Mutating a nanobody against a Vibrio NlpC/P60 family protein

Target, an NlpC/P60 family protein from Vibrio: MKHRSVLMEAYDKWKGVPYLYGGQTRQGVDCSALVQTFFKQNFAYHLPRTTRTQSKVGHSITPFDKKEVGDLLFFKITRKSQHVGIYIGHQQFIHASQSNGVIISRLDNPYWSNKLWQIRRVSFSVSVTD

Starting nanobody, numbered sequentially along the chain: QVQLQESGGGLVQAGGSLRLSCAASGNTSRINVAGWYRQAPGKEREFVASIRRDGIAYYADSVKGRFTISRDNAKNTVYLQMNSLKPEDTAVYYCAVIVDDGYGSPDDFDYWGQGTQVTVSS

Predicted complex (target, then binder):
Amino acid sequence: MKHRSVLMEAYDKWKGVPYLYGGQTRQGVDCSALVQTFFKQNFAYHLPRTTRTQSKVGHSITPFDKKEVGDLLFFKITRKSQHVGIYIGHQQFIHASQSNGVIISRLDNPYWSNKLWQIRRVSFSVSVTD
Amino acid sequence: QVQLQESGGGLVQAGGSLRLSCAASGNTSRINVAGWYRQAPGKEREFVASIRRDGIAYYADSVKGRFTISRDNAKNTVYLQMNSLKPEDTAVYYCAVIVDDGYGSPDDFDYWGQGTQVTVSS
């Protein structure tokens, strides 16, 4: 799938970048800025800056097993704290983790699966020409 | 360090076609992704289409099947072929580009054109 290979290319450039609240650069990045940067740099698609506003883009994906590569995964970490990542298939997602920086994590890990509360799909599509 | 010039806008009847051009000059070798946005009066600027250096293109659902984005890297020009135009397509169309390692924040594109008006009459 072309979305996965594009996202993996972007991940290779960003893996290991440390987490920084409010961060927007390779010196430190937060979860929503990483998602914003990936969509801007690879698709020229603008996403809003914050996790809260990102959780309202596109359309909701229900049930969760209909998720596809490129979908945004939203997690409630605490009652007041949300987190966002990008689904890349195979129960994996890319995100900026507070403890580990930019990494790939598994969605079938109960820590993440129990916190997942919404999946959103941005309203654009790939045109494949031979 | 990149300058963008749009052209090809104008007035056209519904069902008609227009081809927009976005000519890039300056340090164009760093352009990674180019795209088109549009803004109708009283509305927010919205994504229309984008194309990567490798030729992969993306389209807003509202224009898919009617619009085609392409790029000619030898001429540093990006095109938007707009077919089956509707009055709802009336807007100012902006070219935008993303460069590798640009200074822009993730909240905006690195460079924008001035815009070109497209008006579709019924």

All structures, and all verdicts on whether a mutation helped binding, were computed rather than measured.

1. The first step was Y58S/I98E. Nanobody Y58, in CDR2, rested against target H3, F43, F124 and V126, while I98, in CDR3, lay against target K40. The variant ranked worse than the starting design, which remained the running best. It could not be placed reliably on the target. Both mutations replaced a large packing surface with a polar group, and either could have been responsible.

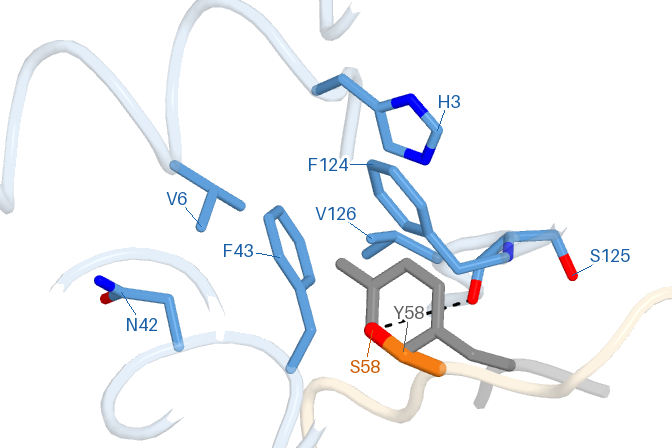
Y58S near target H3, F43, F124 and V126, with the old side chain gray, the new one orange and target residues blue. Throughout, dashed lines are the polar contacts of just the one model drawn; the text counts only contacts that most of the models share.

2. Y58H/Y59H changed two adjacent CDR2 tyrosines. Y58 occupied the largely hydrophobic patch around target F43; Y59 made a backbone-to-backbone hydrogen bond with target S125 and touched S127. Predicted binding was reduced, and no dependable complex emerged. Histidine keeps a ring but is smaller and more polar, so it may have covered either surface less well.

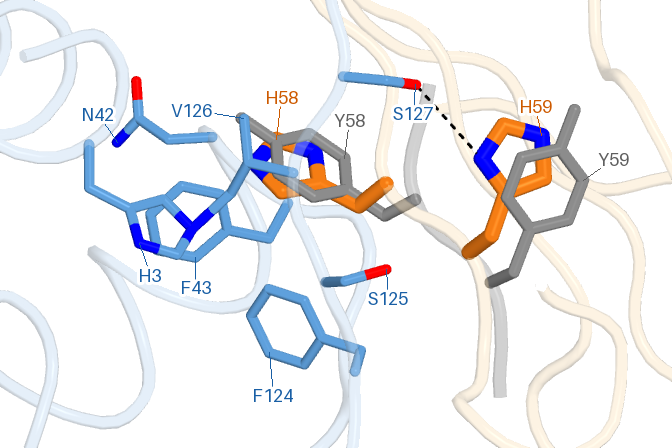
Y58H/Y59H with target H3, F43, F124, S125, V126 and S127.

3. F109P replaced a CDR3 phenylalanine that leaned on target A44. The result was a predicted loss, with the binding geometry uncertain. Proline restricts the backbone and removes its amide hydrogen, which may have distorted a loop whose neighboring D108 and D110 both engaged target K40.

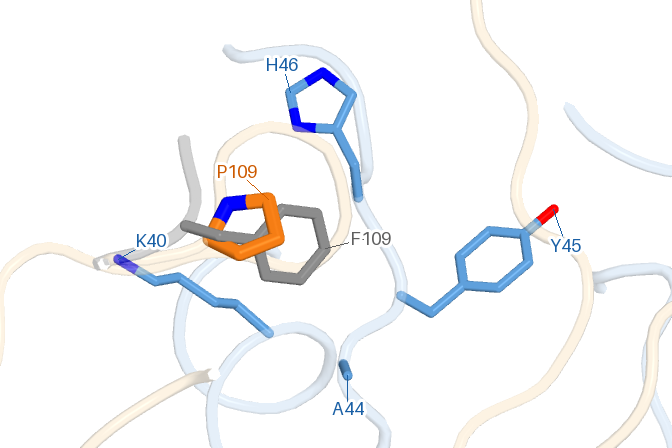
F109P laid onto the earlier design's pose, beside target K40, A44, Y45 and H46.

4. P106A altered a CDR3 proline that sat against target Q24, Q36 and T37. It scored above the starting design and became the running best. The alanine only grazed target Q24, T37 and K40, but elsewhere nanobody V33 reached target F43, and framework D61 gained a backbone-to-backbone hydrogen bond with target S123. Releasing the proline's constraint may have let the nanobody settle more favorably.

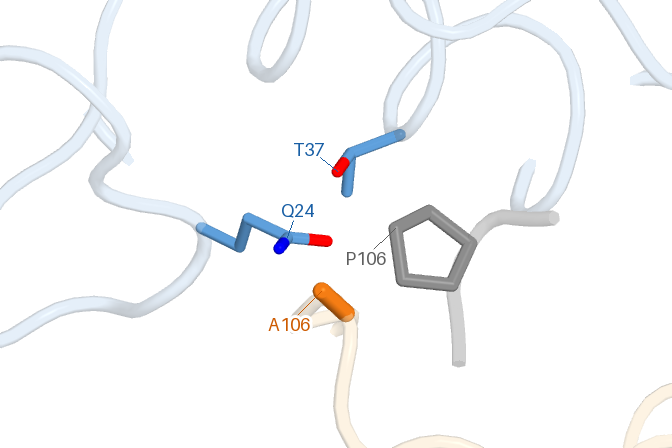
P106A near target Q24 and T37, with the old binder laid onto the new pose.

5. S50G/Y58L combined two CDR2 mutations. S50 hydrogen-bonded to the backbone of target F43, and Y58 contacted F43, F124 and V126. The pair ranked far worse than the running best and gave no trustworthy pose. Glycine lacks the serine hydroxyl, and leucine, though hydrophobic, lacks a flat aromatic face. Their separate costs could not be told apart.

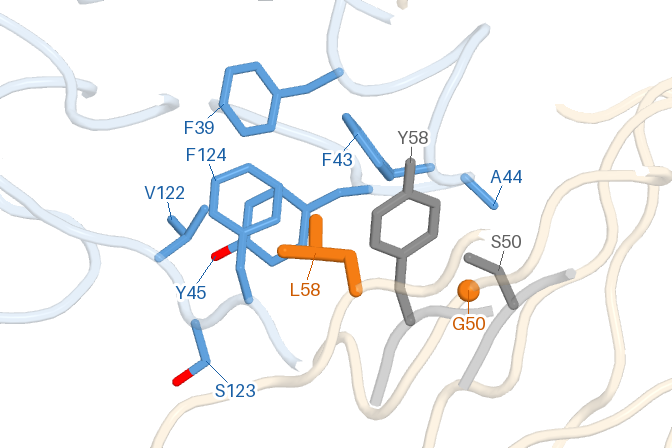
S50G/Y58L with target F43, A44, Y45 and F124.

6. R52Q changed a CDR2 arginine that touched target V6, formed a salt bridge with E9 and hydrogen-bonded to N42. A large predicted loss followed, and the variant's position on the target was unresolved. Glutamine can still form hydrogen bonds, but it is shorter and neutral. The arginine's reach and its charge opposite E9 therefore seemed important.

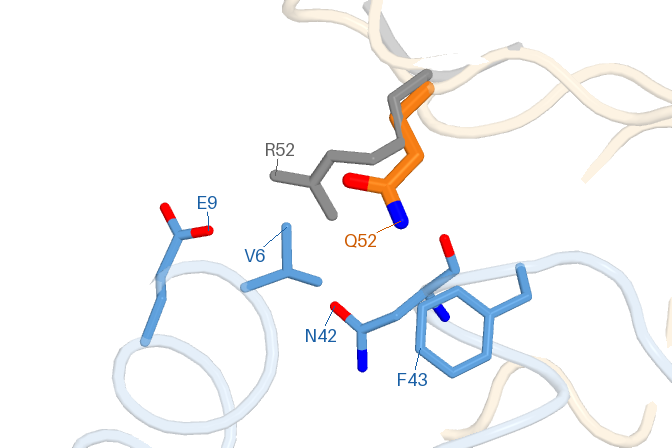
R52Q laid onto the earlier design's pose, among target V6, E9, N42 and F43.

7. A106N put an amide in place of the CDR3 alanine that brushed target Q24, T37 and K40. Predicted binding was essentially unchanged, and the running best kept its alanine. The asparagine lay against target Q36 and hydrogen-bonded to it, while nanobody V33 lost its contact with target F43. These effects may have canceled; a hydrogen bond that merely replaces one to water often adds little.

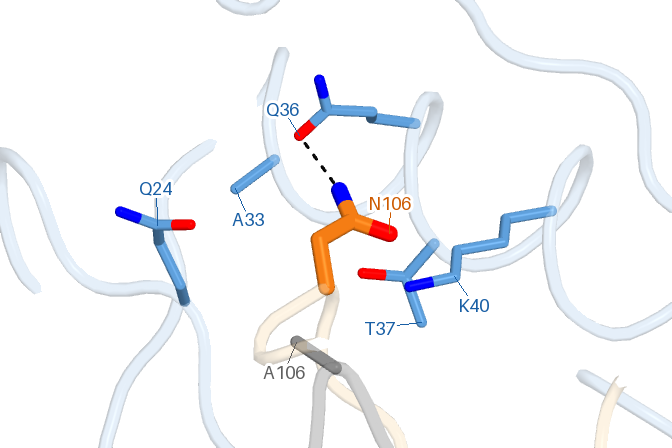
A106N with target Q24, Q36, T37 and K40.

8. Y58Q/Y103M removed two tyrosines. Y58 covered target F43, F124 and V126, whereas Y103, in CDR3, only skimmed target W14 and R26. The variant scored far below the running best, without a credible placement. Position 58 was the likelier cause, given its closer packing, although the paired mutations could not establish this.

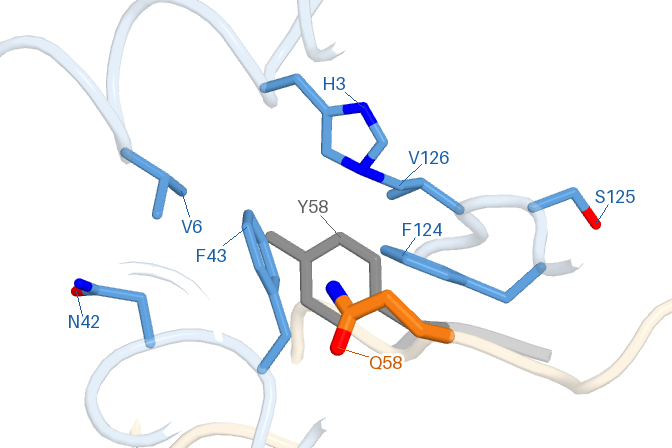
Y58Q with target F43, F124, V126 and their neighbors.

9. Y58R changed only the CDR2 tyrosine lying against target F43, F124 and V126. Predicted binding was sharply reduced, and no reliable arrangement was found. Here the loss belonged to position 58 alone. A flexible, charged side chain probably suited this nonpolar patch poorly, and a need for a large aromatic ring would also fit the variants containing serine, histidine, leucine and glutamine.

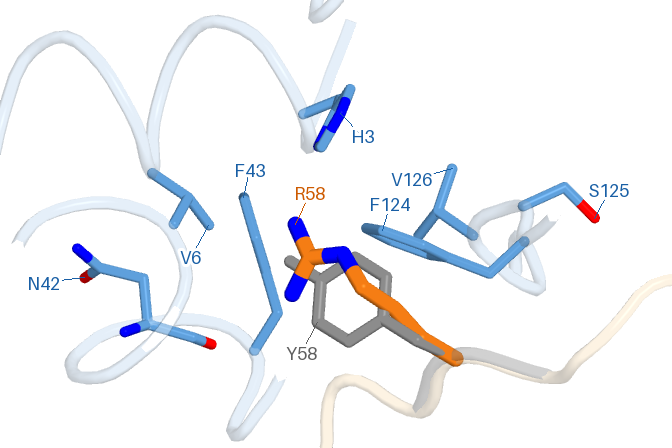
Y58R laid onto the earlier design's pose, near target F43, F124 and V126.

10. A57T/A106E altered CDR2 and CDR3 together. A57 shared a backbone-to-backbone hydrogen bond with target S127, and A106 lightly touched Q24, T37 and K40. This step brought a predicted gain, and both mutations entered the running best. T57 kept the backbone bond, added a side-chain hydrogen bond to the backbone of target S127 and contacted T129; E106 rested on target T25. Nanobody F47 also reached target A44, and R52 bonded to the backbone of target N42. Threonine favors extended backbones and may have supported the strand-like pairing, but neither mutation was tested alone.

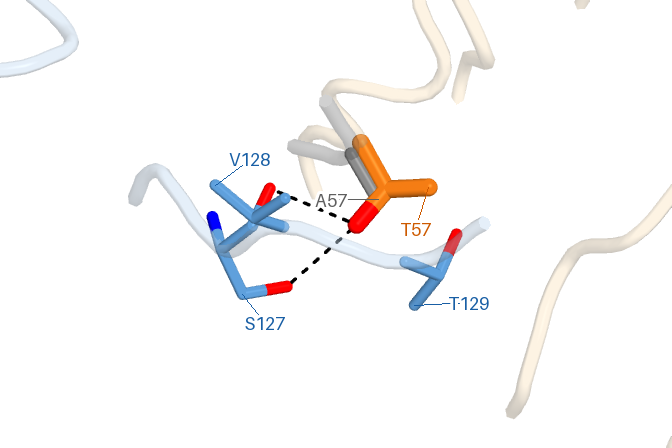
A57T beside target S127, V128 and T129.

11. G55Y/I98F introduced two aromatic rings. The backbone of G55, in CDR2, hydrogen-bonded to target T129, and I98, in CDR3, contacted target K40 and A44. The variant ranked far worse than the running best. Y55 scarcely reached target D130, and F98 lay against Q41 instead of the isoleucine's partners. Nanobody D110 lost its salt bridge with target K40 and its hydrogen bond to H46, and R52 lost its bond to the N42 backbone. The added bulk may have displaced these polar pairs, or the CDR2 turn may have needed glycine's flexibility.

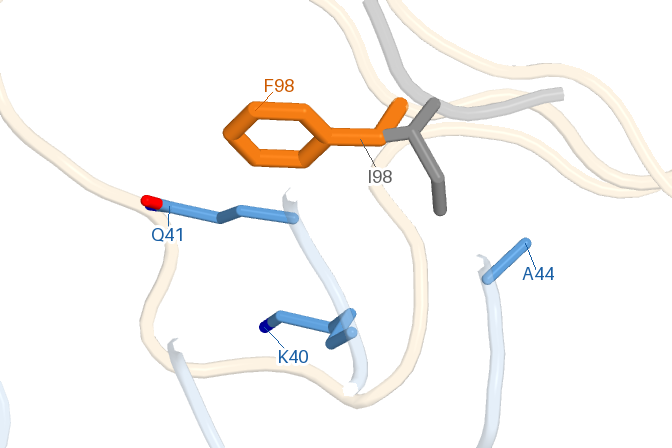
I98F with target K40, Q41 and A44.

12. G104L/E106D changed two CDR3 residues. The G104 backbone hydrogen-bonded to target R26, and E106 touched target T25. The pair scored below the running best and was dropped. L104 made no lasting contact, while D106 stayed on T25 and bonded to the backbone of R26. Nanobody S105 and Y58 also gained hydrogen bonds, to target R26 and H3 respectively. The contacts did not explain the loss, though leucine may have strained a bend that glycine allowed.

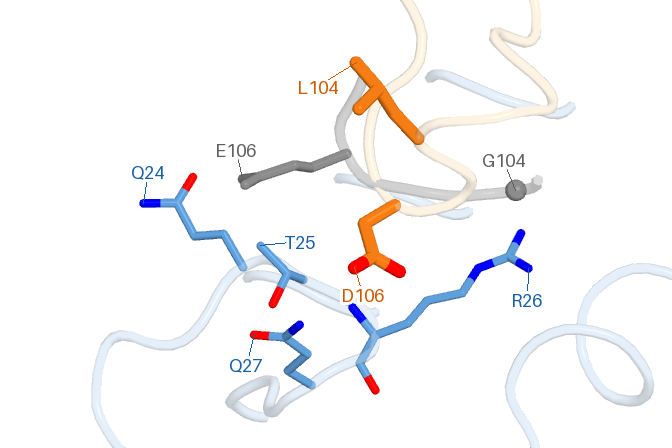
G104L/E106D with target Q24, T25, R26 and Q27.

13. V33Y enlarged a CDR1 valine tucked against target N42 and A44. The outcome was a large predicted loss, and the complex could not be modelled with confidence. Tyrosine probably did not fit here, close to where nanobody N32, Y37 and S50 hydrogen-bonded to the target's backbone.

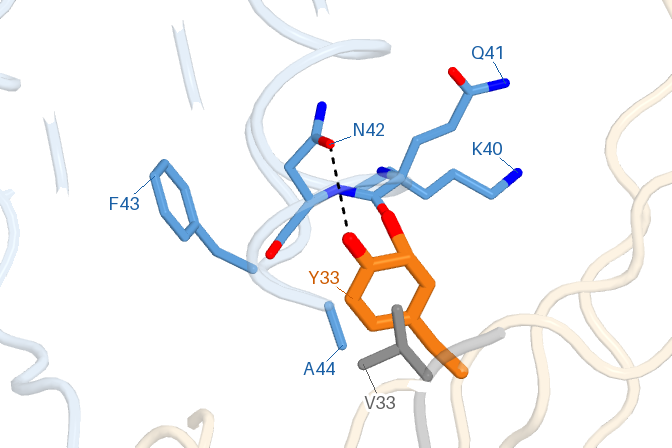
V33Y beside the target stretch from K40 to A44.

14. T57Y/G104W placed large rings in CDR2 and CDR3. T57 bonded to target S127 through both backbone and side chain and touched T129; the G104 backbone bonded to target R26. Predicted binding fell far below that of the running best, and the pose was uncertain. Either ring could have crowded the interface. As in step 12, a loss accompanied replacement of G104, but again a second mutation clouded the cause.

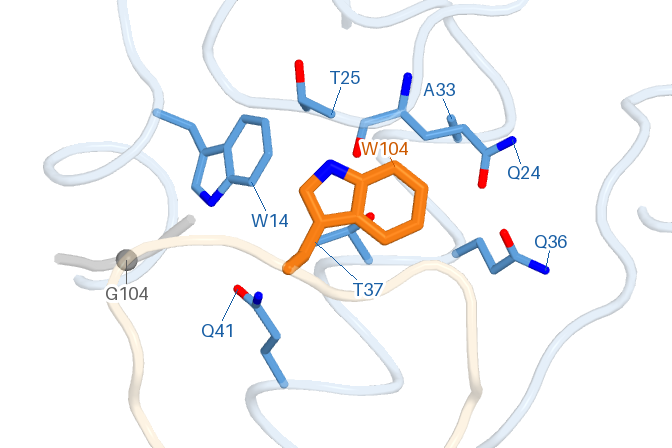
G104W laid onto the earlier design's pose, near target W14, Q24, T25, Q36 and T37.

15. I98V/F109L trimmed two hydrophobic CDR3 residues. I98 lay against target K40 and A44, while F109 by now had no persistent target contact. Predicted binding was improved, and this variant became the running best. V98 contacted target K40, Q41 and A44, L109 met A44, and the backbone of nanobody D107 gained a hydrogen bond to target H46. Nanobody Y37 stopped packing against H46, D110 lost its bond to that residue, and F47 left A44. The smaller nonpolar side chains may have seated CDR3 more snugly, although the gain could not be assigned to either one.

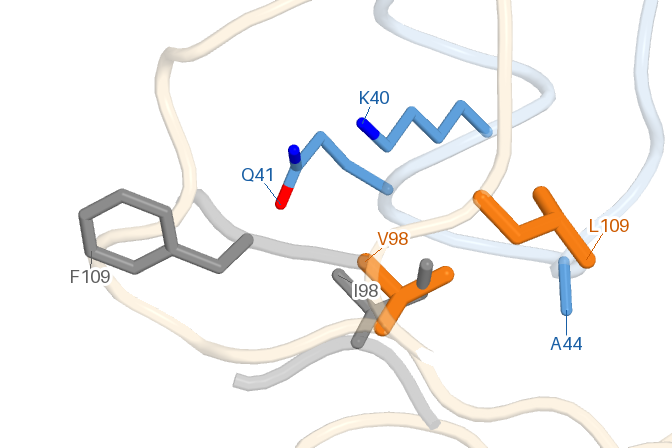
I98V/F109L with target K40, Q41 and A44.

16. S50I/D110Q replaced two polar anchors. S50, in CDR2, hydrogen-bonded to the backbone of target F43, and D110, in CDR3, formed a salt bridge with target K40. The variant ranked far worse and was set aside. No convincing complex was obtained. Isoleucine adds bulk without a hydroxyl and glutamine has no charge, so either lost interaction might account for the result.

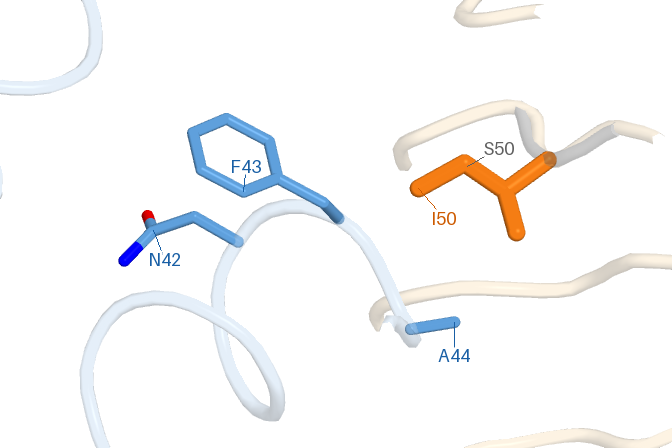
S50I laid onto the earlier design's pose, beside target N42, F43 and A44.

The best design overall came from step 15 and carried A57T/I98V/P106E/F109L. It ranked far better than the start, with a confidently predicted interface. In that model T57 retained only its backbone pairing with target S127, and E106 lay against target Q36, bonding to it through the nanobody backbone.

Final nanobody: QVQLQESGGGLVQAGGSLRLSCAASGNTSRINVAGWYRQAPGKEREFVASIRRDGITYYADSVKGRFTISRDNAKNTVYLQMNSLKPEDTAVYYCAVVVDDGYGSEDDLDYWGQGTQVTVSS

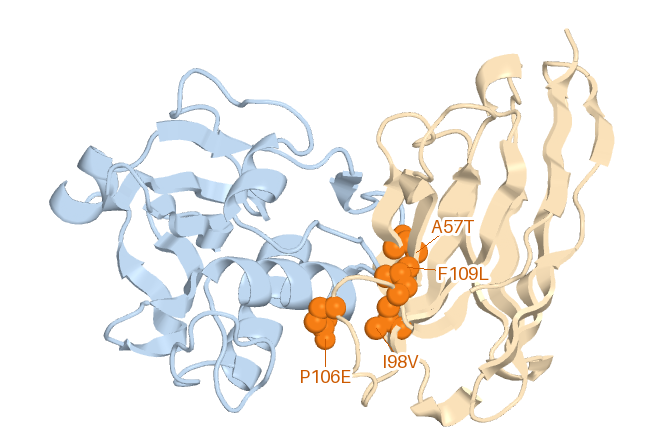
The final complex, with the target pale blue, the nanobody pale orange and side chains that differ from the start as orange spheres.

The predictions favor a binder that grips the helix end and loop from target K40 to H46 while pairing its backbone with target S123, S125 and S127, here through nanobody D61, Y59 and T57. They favor tyrosine at binder position 58 against target F43, F124 and V126, arginine at 52 opposite target E9, and a compact residue such as valine at 33. Serine at 50, bonded to the target F43 backbone, and aspartate at 110, paired with target K40, also appear worth keeping, though they were changed only in combinations.

Around target K40 and A44, modest aliphatic side chains were favored, with valine at binder 98 and leucine at 109. Position 106 was more permissive: alanine outranked proline, asparagine matched alanine, and glutamate was accepted alongside T57. The predictions argue against proline at 109, tyrosine at 33 and giving up R52 or Y58. Less directly, they discourage large rings at 57 and 98 and bulky replacements for the glycines at 55 and 104.